# Side-chain replacements in an antibody Fv directed at a DUF4476 protein

The target is a DUF4476 domain-containing protein from Flavobacteriaceae, possibly represented here by a single domain. Its site spans several helices and adjoining loops, where charged and polar side chains lie among aromatic ones.

Target sequence: MKLTNDQFEASAYIFEKANGNKKTEYEEELIAESGLAELKPNELKIQIINGLNSGLYSDSNERISAYWTLSKIHDTNLIHDFRKWLKTEFENQEPLAVYQLMIALGNLEEPIFNKNRTGSAFNETELNLRDAENYLKSL

The binder is an antibody Fv, comprising heavy-chain (HC) and light-chain (LC) variable domains.

Starting design: VH: QVQLQESGAGLVKPSETLSLTCGVAGGLSSDPIYSWIRQPPGKGLEWIGEIFFNGLTYYNPSLKSRVTISVDTSKSQFSLKLSSVTAADTAVYYCARRDFDFLTRTISVYWGQGTLVTVSS VL: DIQMTQSPSILSASVGDRVTITCRASQSVDDFLAWYQQKPGKAPTLVIYDASNLQSGVPSRFSGTESGTEFTLTISSLQPDDFATYYCQQDNYLPKTFGQGTKLEIK

Structure prediction before any mutation:
């Protein structure tokens, strides 16, 4: 089942809550309205992974939301999935999706960004693509 | 070292659209929340609304019919449009960014310097 | 909307004083309350988040406490840099709402 933008946001809150982060009332309301509140976090994780792997999300903004949502789990078992998706997004020249996956991997302590970089990586498309390529080559 | 800077016309005629841009420099974050807040001269602060990097928006119900917040990630900018303005919309307008580090559970909030927008005929 | 009522509106004090500023929410906002400091002509800066957490770089003389729907900002020994207007803000409910402010003035 394809998730909407609101459902991706609710999923992120569900994952953050499962990690012990307290949610505000409006965040809890979004979870309740999403129709996802009855799913166990692991079931929701698997649904998102399967949607990505089956090509359900053809729009790069949808895939970016999915990567963002999955990163909230902070699960090192996802490193292999993030690497696989990073390679695909890099080959397809999707720099915003590449950036989101670089952040997801960095949050899992992967050496994805060159050590000499400082400041804003968000709008440094060429450096992000270079570093993603270097990371993938080192695997 | 996140830096935010508001820009746009400082004088707007009644019934027209107030349009502001916030330029963003510095700071890594995968999911910053960008917001607009206003302060009429000599008065308190009013939250206008916020936008996530993925385009989701939340607006103050008192302004919802007139307000649009959008983001342009290619230019590291986000914007405010407020339509059908009246003298009551005269205020200093601030843009802000909220970062949450879920590993350390710390919050950082960064504000622009503010820009006065006057609604006058 | 959640109304945030601050008291006092104006507080006159001297350097070295212990001061308290109170913010009352019209209903429970849990601990999702922030305190901001604003100096004339400047943007607000975050002092306290989640009712009692001191923001990085803020002097330890600032503290926040909570009892039910009442929140208190305390400055234990007032310094010249602390004269400003203080706002509370709740973010448990949308719209996010601010108190009307407390102006802390030199006596």
């Amino acid at each position: 089942m394809k998730l909407t933008n609101d459902q991706f946001e609710a999923s992120a809150y569900i994952f953050e809550k499962a990690n012990g982060n307290k949610k505000t009332e409006y965040e809890e309301e979004l979870i309740a309205e999403s129709g996802l509140a009855e799913l166990k976090p692991n079931e929701l994780k698997i649904q998102i992974i399967n949607g990505l792997n089956s090509g359900l999300y053809s729009d790069s903004n949808e895939r970016i939301s999915a990567y963002w949502t999955l990163s909230k789990i902070h699960d090192t078992n996802l490193i292999h999935d993030f690497r696989k998706w990073l390679k695909t997004e890099f080959e397809n020249q999707e720099p915003l999706a590449v950036y989101q996956l670089m952040i997801a991997l960095g949050n899992l302590e992967e050496p994805i960004f060159n050590k000499n970089r400082t400041g804003s990586a968000f709008n440094e498309t060429e450096l992000n693509l270079r570093d993603a390529e270097n990371y993938l080559k080192s695997l | 070292q996140v830096q935010l800077q508001e820009s746009g016309a400082g004088l707007v005629k009644p019934s027209e659209t107030l349009s502001l841009t916030c330029g963003v420099a510095g700071g890594l974050s995968s999911d910053p929340i960008y917001s607009w807040i206003r302060q009429p001269p000599g008065k308190g602060l009013e939250w206008i609304g916020e936008i996530f990097f993925n385009g989701l928006t939340y607006y103050n119900p008192s302004l919802k019919s007139r307000v649009t917040i959008s983001v342009d990630t290619s230019k590291s900018q986000f914007s405010l449009k407020l339509s059908s303005v009246t003298a009551a919309d005269t205020a200093v307008y601030y843009c802000a960014r909220r970062d949450f580090d879920f590993l350390t559970r710390t919050i950082s909030v960064y504000w622009g310097q503010g820009t006065l927008v006057t609604v006058s005929s | 909307d959640i109304q945030m009522t601050q008291s006092p509106s104006i507080l006159s004090a001297s350097v070295g004083d212990r001061v308290t500023i109170t913010c009352r929410a019209s209903q429970s906002v849990d601990d999702f309350l922030a305190w901001y400091q604003q100096k004339p002509g400047k943007a607000p800066t975050l002092v306290i988040y989640d009712a009692s957490n001191l923001q990085s770089g803020v002097p330890s003389r600032f503290s926040g406490t909570e009892s039910g729907t009442e929140f208190t900002l305390t400055i234990s020994s007032l310094q010249p840099d602390d004269f400003a207007t203080y706002y509370c803000q709740q973010d448990n409910y949308l719209p996010k709402t601010f108190g009307q402010g407390t102006k802390l003035e030199i006596k």

Numbering is sequential along each chain and follows no antibody convention. Binder positions are marked HC or LC, and CDR denotes a complementarity-determining loop. Each trial modifies the best design so far, called the baseline, and is compared with it. All structures and binding effects described here are computed, and none has been measured.

## 1. HC Phe102Tyr and LC Phe32Tyr

The predicted outcome of HC Phe102Tyr with LC Phe32Tyr is a large loss of binding. In the baseline, HC Phe102 in CDR-H3 rests against target Lys72, and LC Phe32 in CDR-L1 lies along target Lys22, Lys23 and Thr24. Each replacement adds a hydroxyl that needs room and a polar partner. The variant cannot be placed reliably on the target, and neither replacement can be blamed individually.

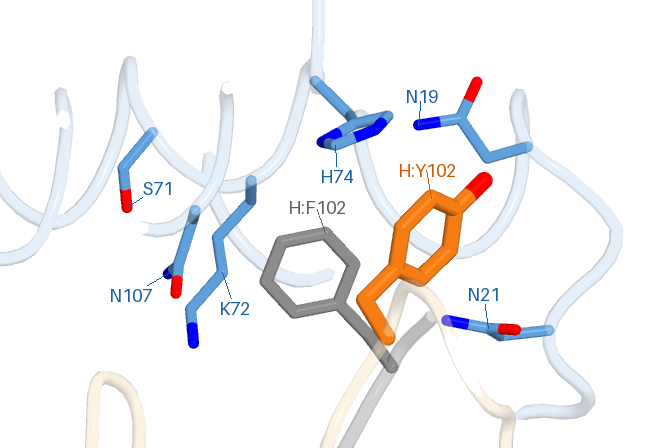
HC Phe102Tyr, with the old side chain gray, the new one orange, and target residues including Asn21, Lys72 and His74 blue. Only one of the repeated predictions is pictured each time, with dashes for its possible hydrogen bonds; only those that persist from model to model count as bonds in the text.

## 2. HC Phe53Tyr

Swapping in HC Phe53Tyr leaves a weaker predicted binder. HC Phe53 in CDR-H2 sits against target Trp68, whereas the tyrosine's placement is uncertain. The added hydroxyl may crowd this contact or be costly to remove from water, so phenylalanine stays.

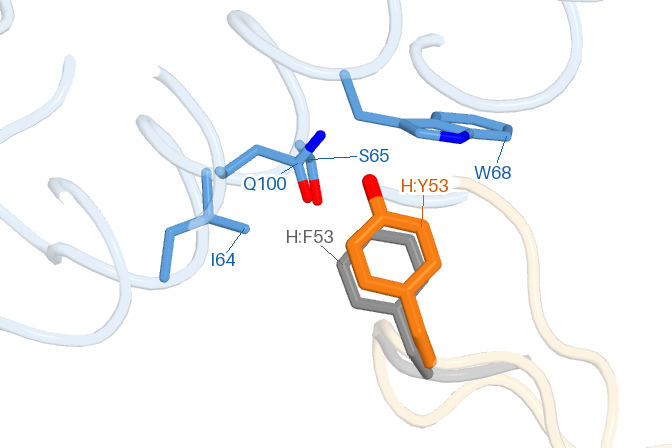
HC Phe53Tyr beside target Ile64, Ser65, Trp68 and Gln100.

## 3. LC Asn92Pro

With LC Asn92Pro, the Fv is expected to bind far less tightly. LC Asn92 in CDR-L3 pairs its backbone with that of target Glu25 and Tyr26 through hydrogen bonds. Proline lacks an amide hydrogen and restricts backbone geometry, so it probably disrupts this pairing, although no dependable structure of the variant emerges.

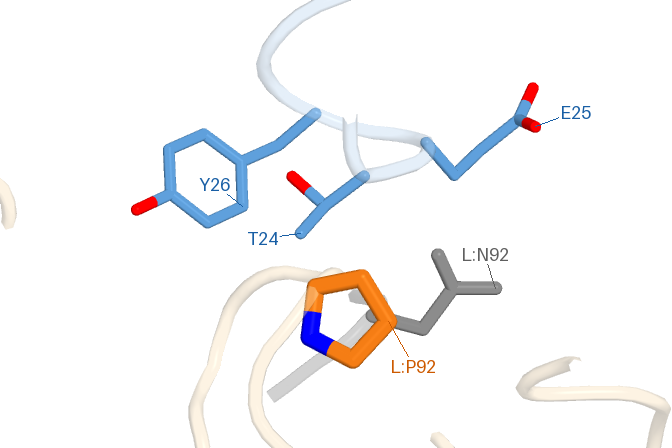
LC Asn92Pro laid onto the baseline pose, with target Thr24, Glu25 and Tyr26.

## 4. HC Ser30Gly and HC Leu103Thr

The pair HC Ser30Gly and HC Leu103Thr underperforms the baseline in computed binding. HC Ser30 in CDR-H1 only grazes target Trp68 and Ile103, while HC Leu103 in CDR-H3 leans on target His74. The new contacts are unresolved. Glycine may loosen its loop, or the shorter, more polar threonine may cover the histidine poorly.

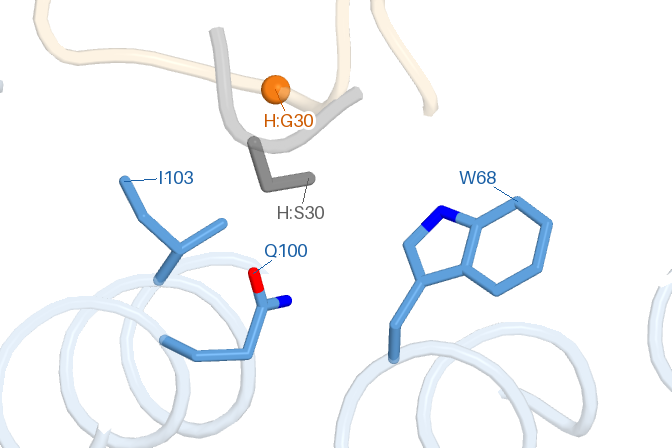
HC Ser30Gly superimposed on the baseline pose, near target Trp68, Gln100 and Ile103.

## 5. HC Gly27Asn and LC Leu94Val

Incorporating HC Gly27Asn and LC Leu94Val is predicted to reduce affinity sharply. HC Gly27 in CDR-H1 skims target Gly119 and Ser120, and LC Leu94 in CDR-L3 presses against target Tyr26. With no trustworthy pose for the variant, either explanation remains possible: valine may fall short of the ring, or the HC loop may need glycine's backbone freedom.

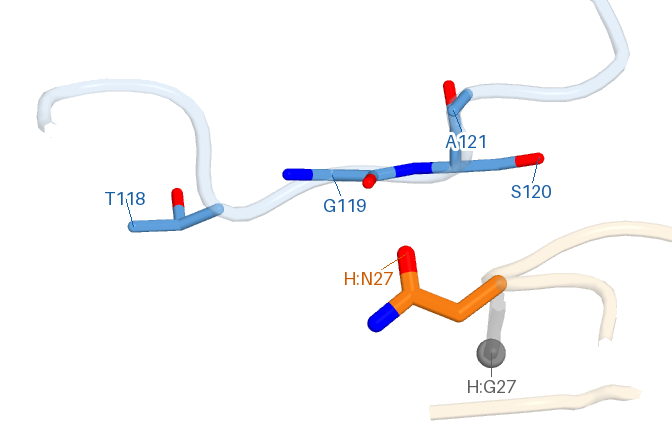
HC Gly27Asn with the target segment from Thr118 to Ala121.

## 6. LC Lys96Ser

LC Lys96Ser appears strongly detrimental to modelled binding. This CDR-L3 lysine has no persistent target contact in the baseline, and the variant's pose is uncertain, so the contacts do not explain the loss. The long side chain might support neighbouring loops. The starting design remains the baseline.

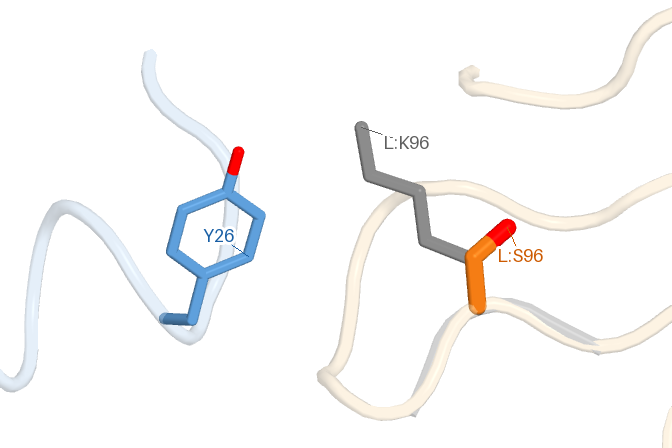
LC Lys96Ser overlaid on the baseline pose, with target Tyr26.

## 7. HC Phe102Ser

The computed outcome of HC Phe102Ser is a large gain in binding. Where phenylalanine lies against target Lys72, serine contacts target Glu16, hydrogen-bonds to target His74 and makes a backbone hydrogen bond to target Asn21. Elsewhere, HC Ser76 meets target Phe122, and LC Asn92 loses its packing against target Glu25.

A small polar residue probably lets CDR-H3 settle into this polar patch. Tyrosine, tried in trial 1, also offers a hydroxyl but retains the bulky ring. Serine is carried forward.

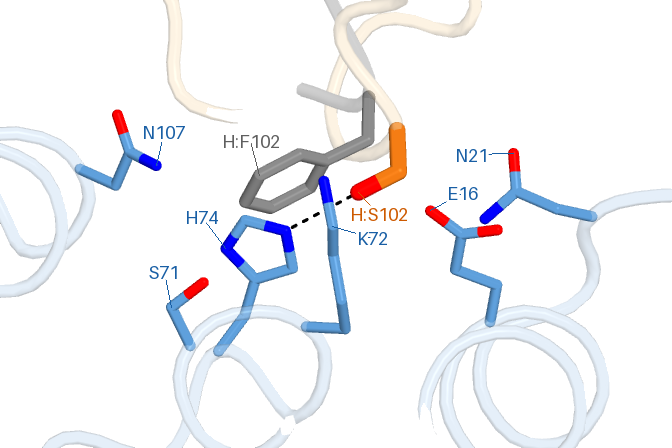
HC Phe102Ser among target Glu16, Asn21, Lys72 and His74.

## 8. HC Leu28Phe and HC Phe52Arg

Swapping in HC Leu28Phe and HC Phe52Arg yields a stronger predicted binder. In CDR-H1, HC Phe28 keeps leucine's contacts with target Ile103 and Phe113 but not Ala121. In CDR-H2, HC position 52 trades packing against target Glu9 and Trp68 for a salt bridge to that glutamate. A positive charge plausibly suits this acidic neighbour better than a nonpolar ring, although the two contributions are not separated here. Both replacements join the baseline.

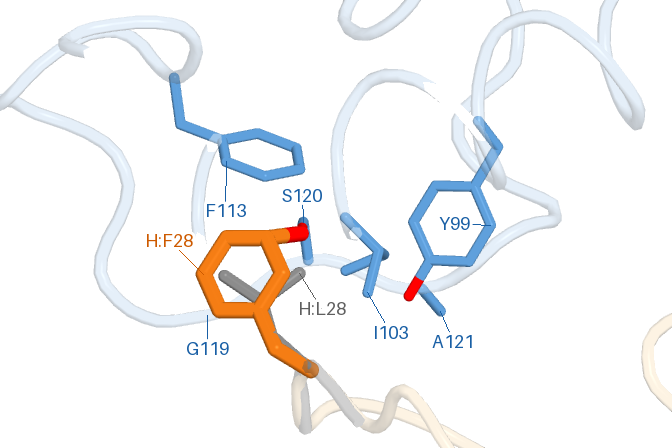
HC Leu28Phe near target Tyr99, Ile103, Phe113 and Ala121.

## 9. HC Phe53Ile and LC Phe32Tyr

With HC Phe53Ile and LC Phe32Tyr, the Fv is expected to bind less tightly. HC position 53 leaves target Trp68 for Tyr99 and Phe122. LC Tyr32 still covers target Lys22 to Thr24 and adds hydrogen bonds to the lysines' backbone. Since those bonds look favorable, the lost aromatic contact is the likelier cause, consistent with the sensitivity of HC position 53 in trial 2. Neither replacement is kept.

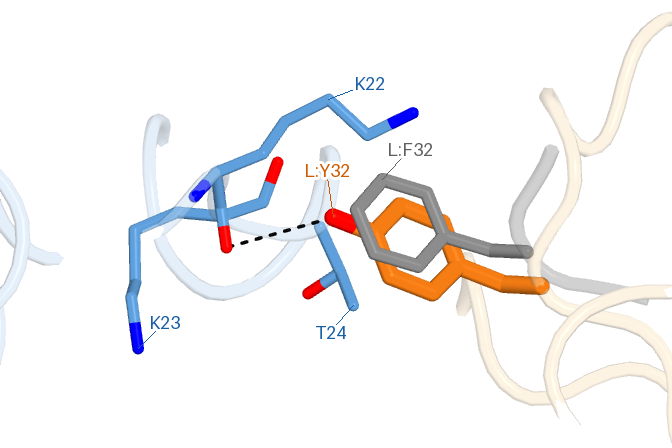
LC Phe32Tyr alongside target Lys22, Lys23 and Thr24.

## 10. HC Phe28Leu and HC Phe100Tyr

The combination of HC Phe28Leu and HC Phe100Tyr roughly matches the baseline in predicted binding. The restored leucine keeps target Phe113 and exchanges target Ile103 for Ala121. In CDR-H3, HC Tyr100 turns packing against target Asn21 into a hydrogen bond, while HC Arg105 loses its own bond to that residue. These exchanges may cancel, and the baseline is unchanged. The result hints, without proof, that HC Arg52 matters more than HC Phe28 in trial 8.

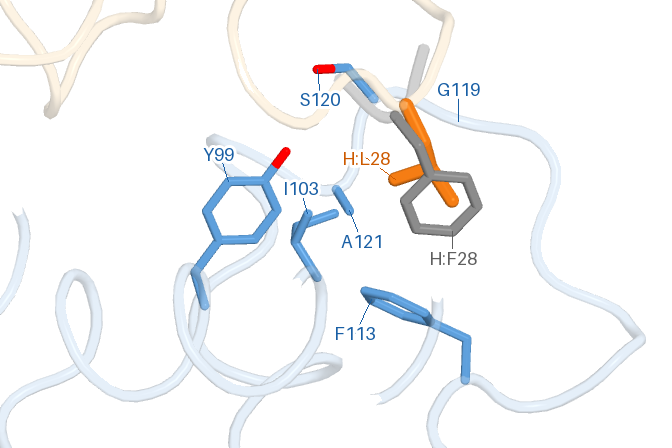
HC Phe28Leu with target Tyr99, Ile103, Phe113 and Ala121.

## 11. HC Leu103Phe

Incorporating HC Leu103Phe is not expected to alter affinity appreciably. Both side chains rest against target His74, suggesting that a sizeable hydrophobic group suffices and that a ring adds little. Leucine is retained.

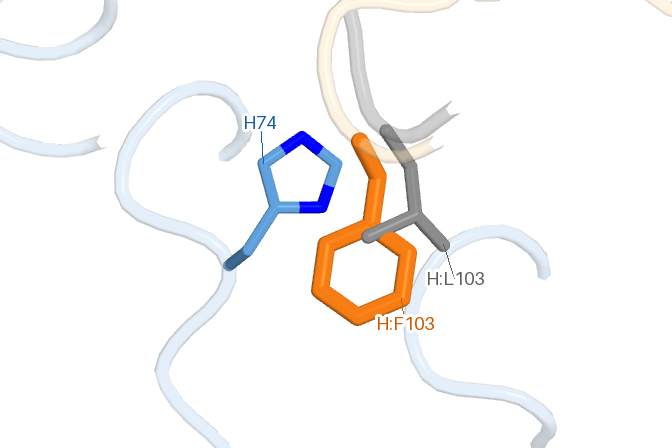
HC Leu103Phe next to target His74.

## 12. HC Gly27Leu and HC Tyr58Met

HC Gly27Leu with HC Tyr58Met appears detrimental to computed binding. HC Leu27, like the glycine, makes only glancing contact near target Ser120. In CDR-H2, HC Met58 stays against target Tyr26 but lacks tyrosine's hydrogen bonds to target Glu9 and Tyr26. Peripheral contacts also shift, with HC Leu56 leaving target Asn5. The missing hydroxyl may explain the loss, as may removal of the glycine also replaced in trial 5. The baseline stands.

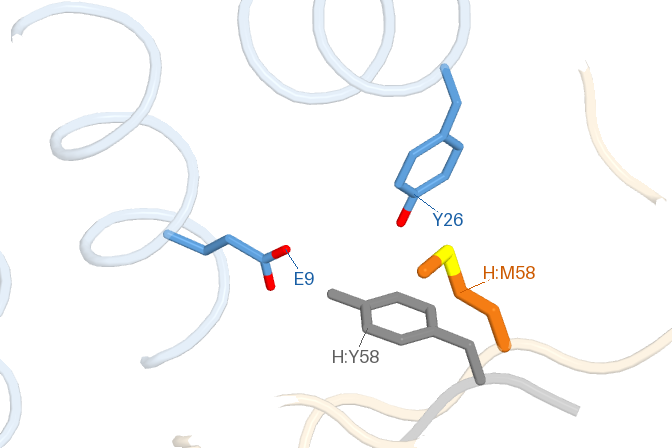
HC Tyr58Met with target Glu9 and Tyr26.

## 13. HC Gly26Asp and LC Asp91Thr

The predicted outcome of HC Gly26Asp with LC Asp91Thr is a gain in binding. HC position 26 in CDR-H1 gives up a faint contact with target Ala121. LC Thr91 in CDR-L3 brushes target Thr24, as aspartate does, and now also target Tyr26.

The larger changes occur in CDR-H2. HC Glu50 gains a hydrogen bond to target Tyr26, and HC Arg52 settles against that ring while switching its salt bridge from target Glu9 to Glu27. HC Leu56 releases target Asn5 and Glu9. The benefit is therefore probably indirect and cannot be assigned to either replacement. Both are carried forward.

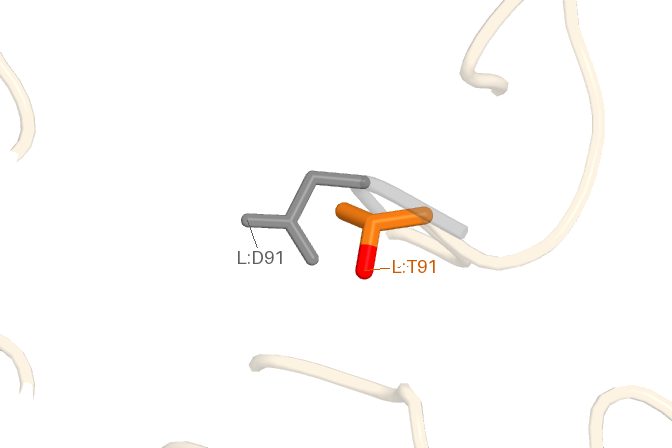
LC Asp91Thr, with no target residue near enough to be drawn.

## 14. HC Arg52Leu and HC Phe53Lys

Swapping in HC Arg52Leu and HC Phe53Lys produces a far weaker predicted binder. In the baseline, HC Arg52 hydrogen-bonds to target Tyr13 and Tyr26 and pairs with target Glu27, while HC Phe53 nestles against target Ile64 and Trp68. The variant has no reliable placement, but both replacements seem mismatched: leucine cannot supply those polar bonds, and lysine brings charge to a hydrophobic patch.

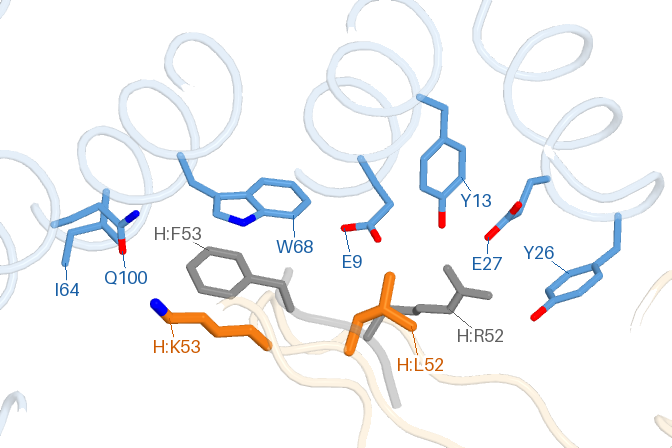
HC Arg52Leu and HC Phe53Lys laid onto the baseline pose, with target Tyr13, Tyr26, Glu27, Ile64 and Trp68.

## 15. HC Phe28Leu and HC Leu103Lys

With HC Phe28Leu and HC Leu103Lys, the Fv is expected to bind less tightly. HC position 28 moves from target Tyr99 to Ile103, Phe113 and Ala121. HC Lys103 abandons target His74 for a salt bridge with target Glu109. Meanwhile, HC Arg52 regains target Glu9 but loses its bond to target Tyr13 and its packing against target Tyr26, which also loses its bond from HC Glu50.

Since HC Leu28 seems tolerated in trial 10, lysine is the likelier cause, though the baselines differ. Neither replacement is kept.

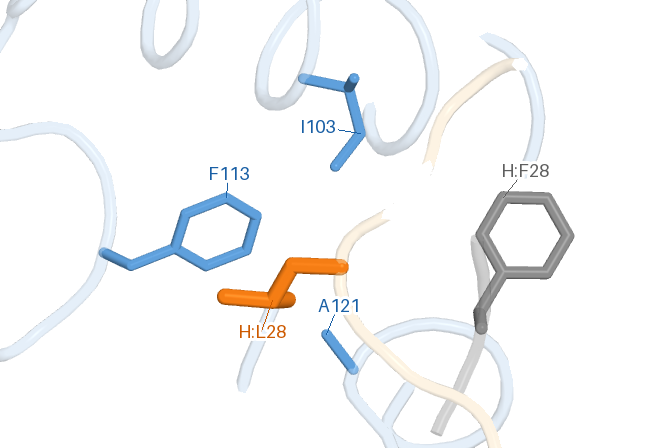
HC Phe28Leu, with the baseline binder laid onto the new pose, near target Ile103, Phe113 and Ala121.

## The resulting design and the target's preferences

The best design is that of trial 13, which is predicted to bind far better than the start and has a confidently modelled interface. It carries HC Gly26Asp, HC Leu28Phe, HC Phe52Arg, HC Phe102Ser and LC Asp91Thr.

Final design: VH: QVQLQESGAGLVKPSETLSLTCGVADGFSSDPIYSWIRQPPGKGLEWIGEIRFNGLTYYNPSLKSRVTISVDTSKSQFSLKLSSVTAADTAVYYCARRDFDSLTRTISVYWGQGTLVTVSS VL: DIQMTQSPSILSASVGDRVTITCRASQSVDDFLAWYQQKPGKAPTLVIYDASNLQSGVPSRFSGTESGTEFTLTISSLQPDDFATYYCQQTNYLPKTFGQGTKLEIK

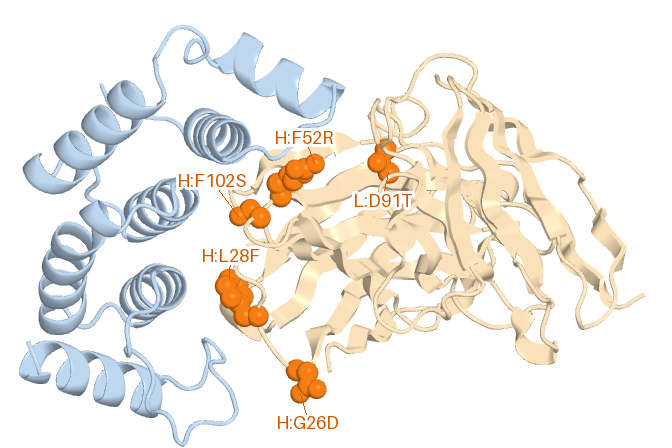
The final complex, with the target pale blue, the binder pale orange and side chains that differ from the start as orange spheres.

The predictions favor a small hydrogen-bonding residue at HC 102, facing target Asn21 and His74, with leucine or phenylalanine beside it at HC 103. Against target Ile64 and Trp68, they favor phenylalanine at HC 53.

Around target Tyr26, the preferred arrangement combines polar bonds from HC Glu50, HC Arg52 and LC Lys96, which reaches the tyrosine in the final model, with packing from HC Tyr58 and LC Leu94 and backbone pairing from LC Asn92. LC Phe32 covers the adjacent target loop, where LC Asp30 and LC Asp31, never varied, form salt bridges with target Lys22.

The clearest predicted liabilities are proline at LC 92, serine at LC 96 and tyrosine at HC 53. Paired trials argue more tentatively against replacing HC Gly27, HC Arg52 or HC Tyr58, shortening LC Leu94, or making HC 103 polar. An added hydrogen bond or salt bridge is not expected to help if established contacts are lost along the way.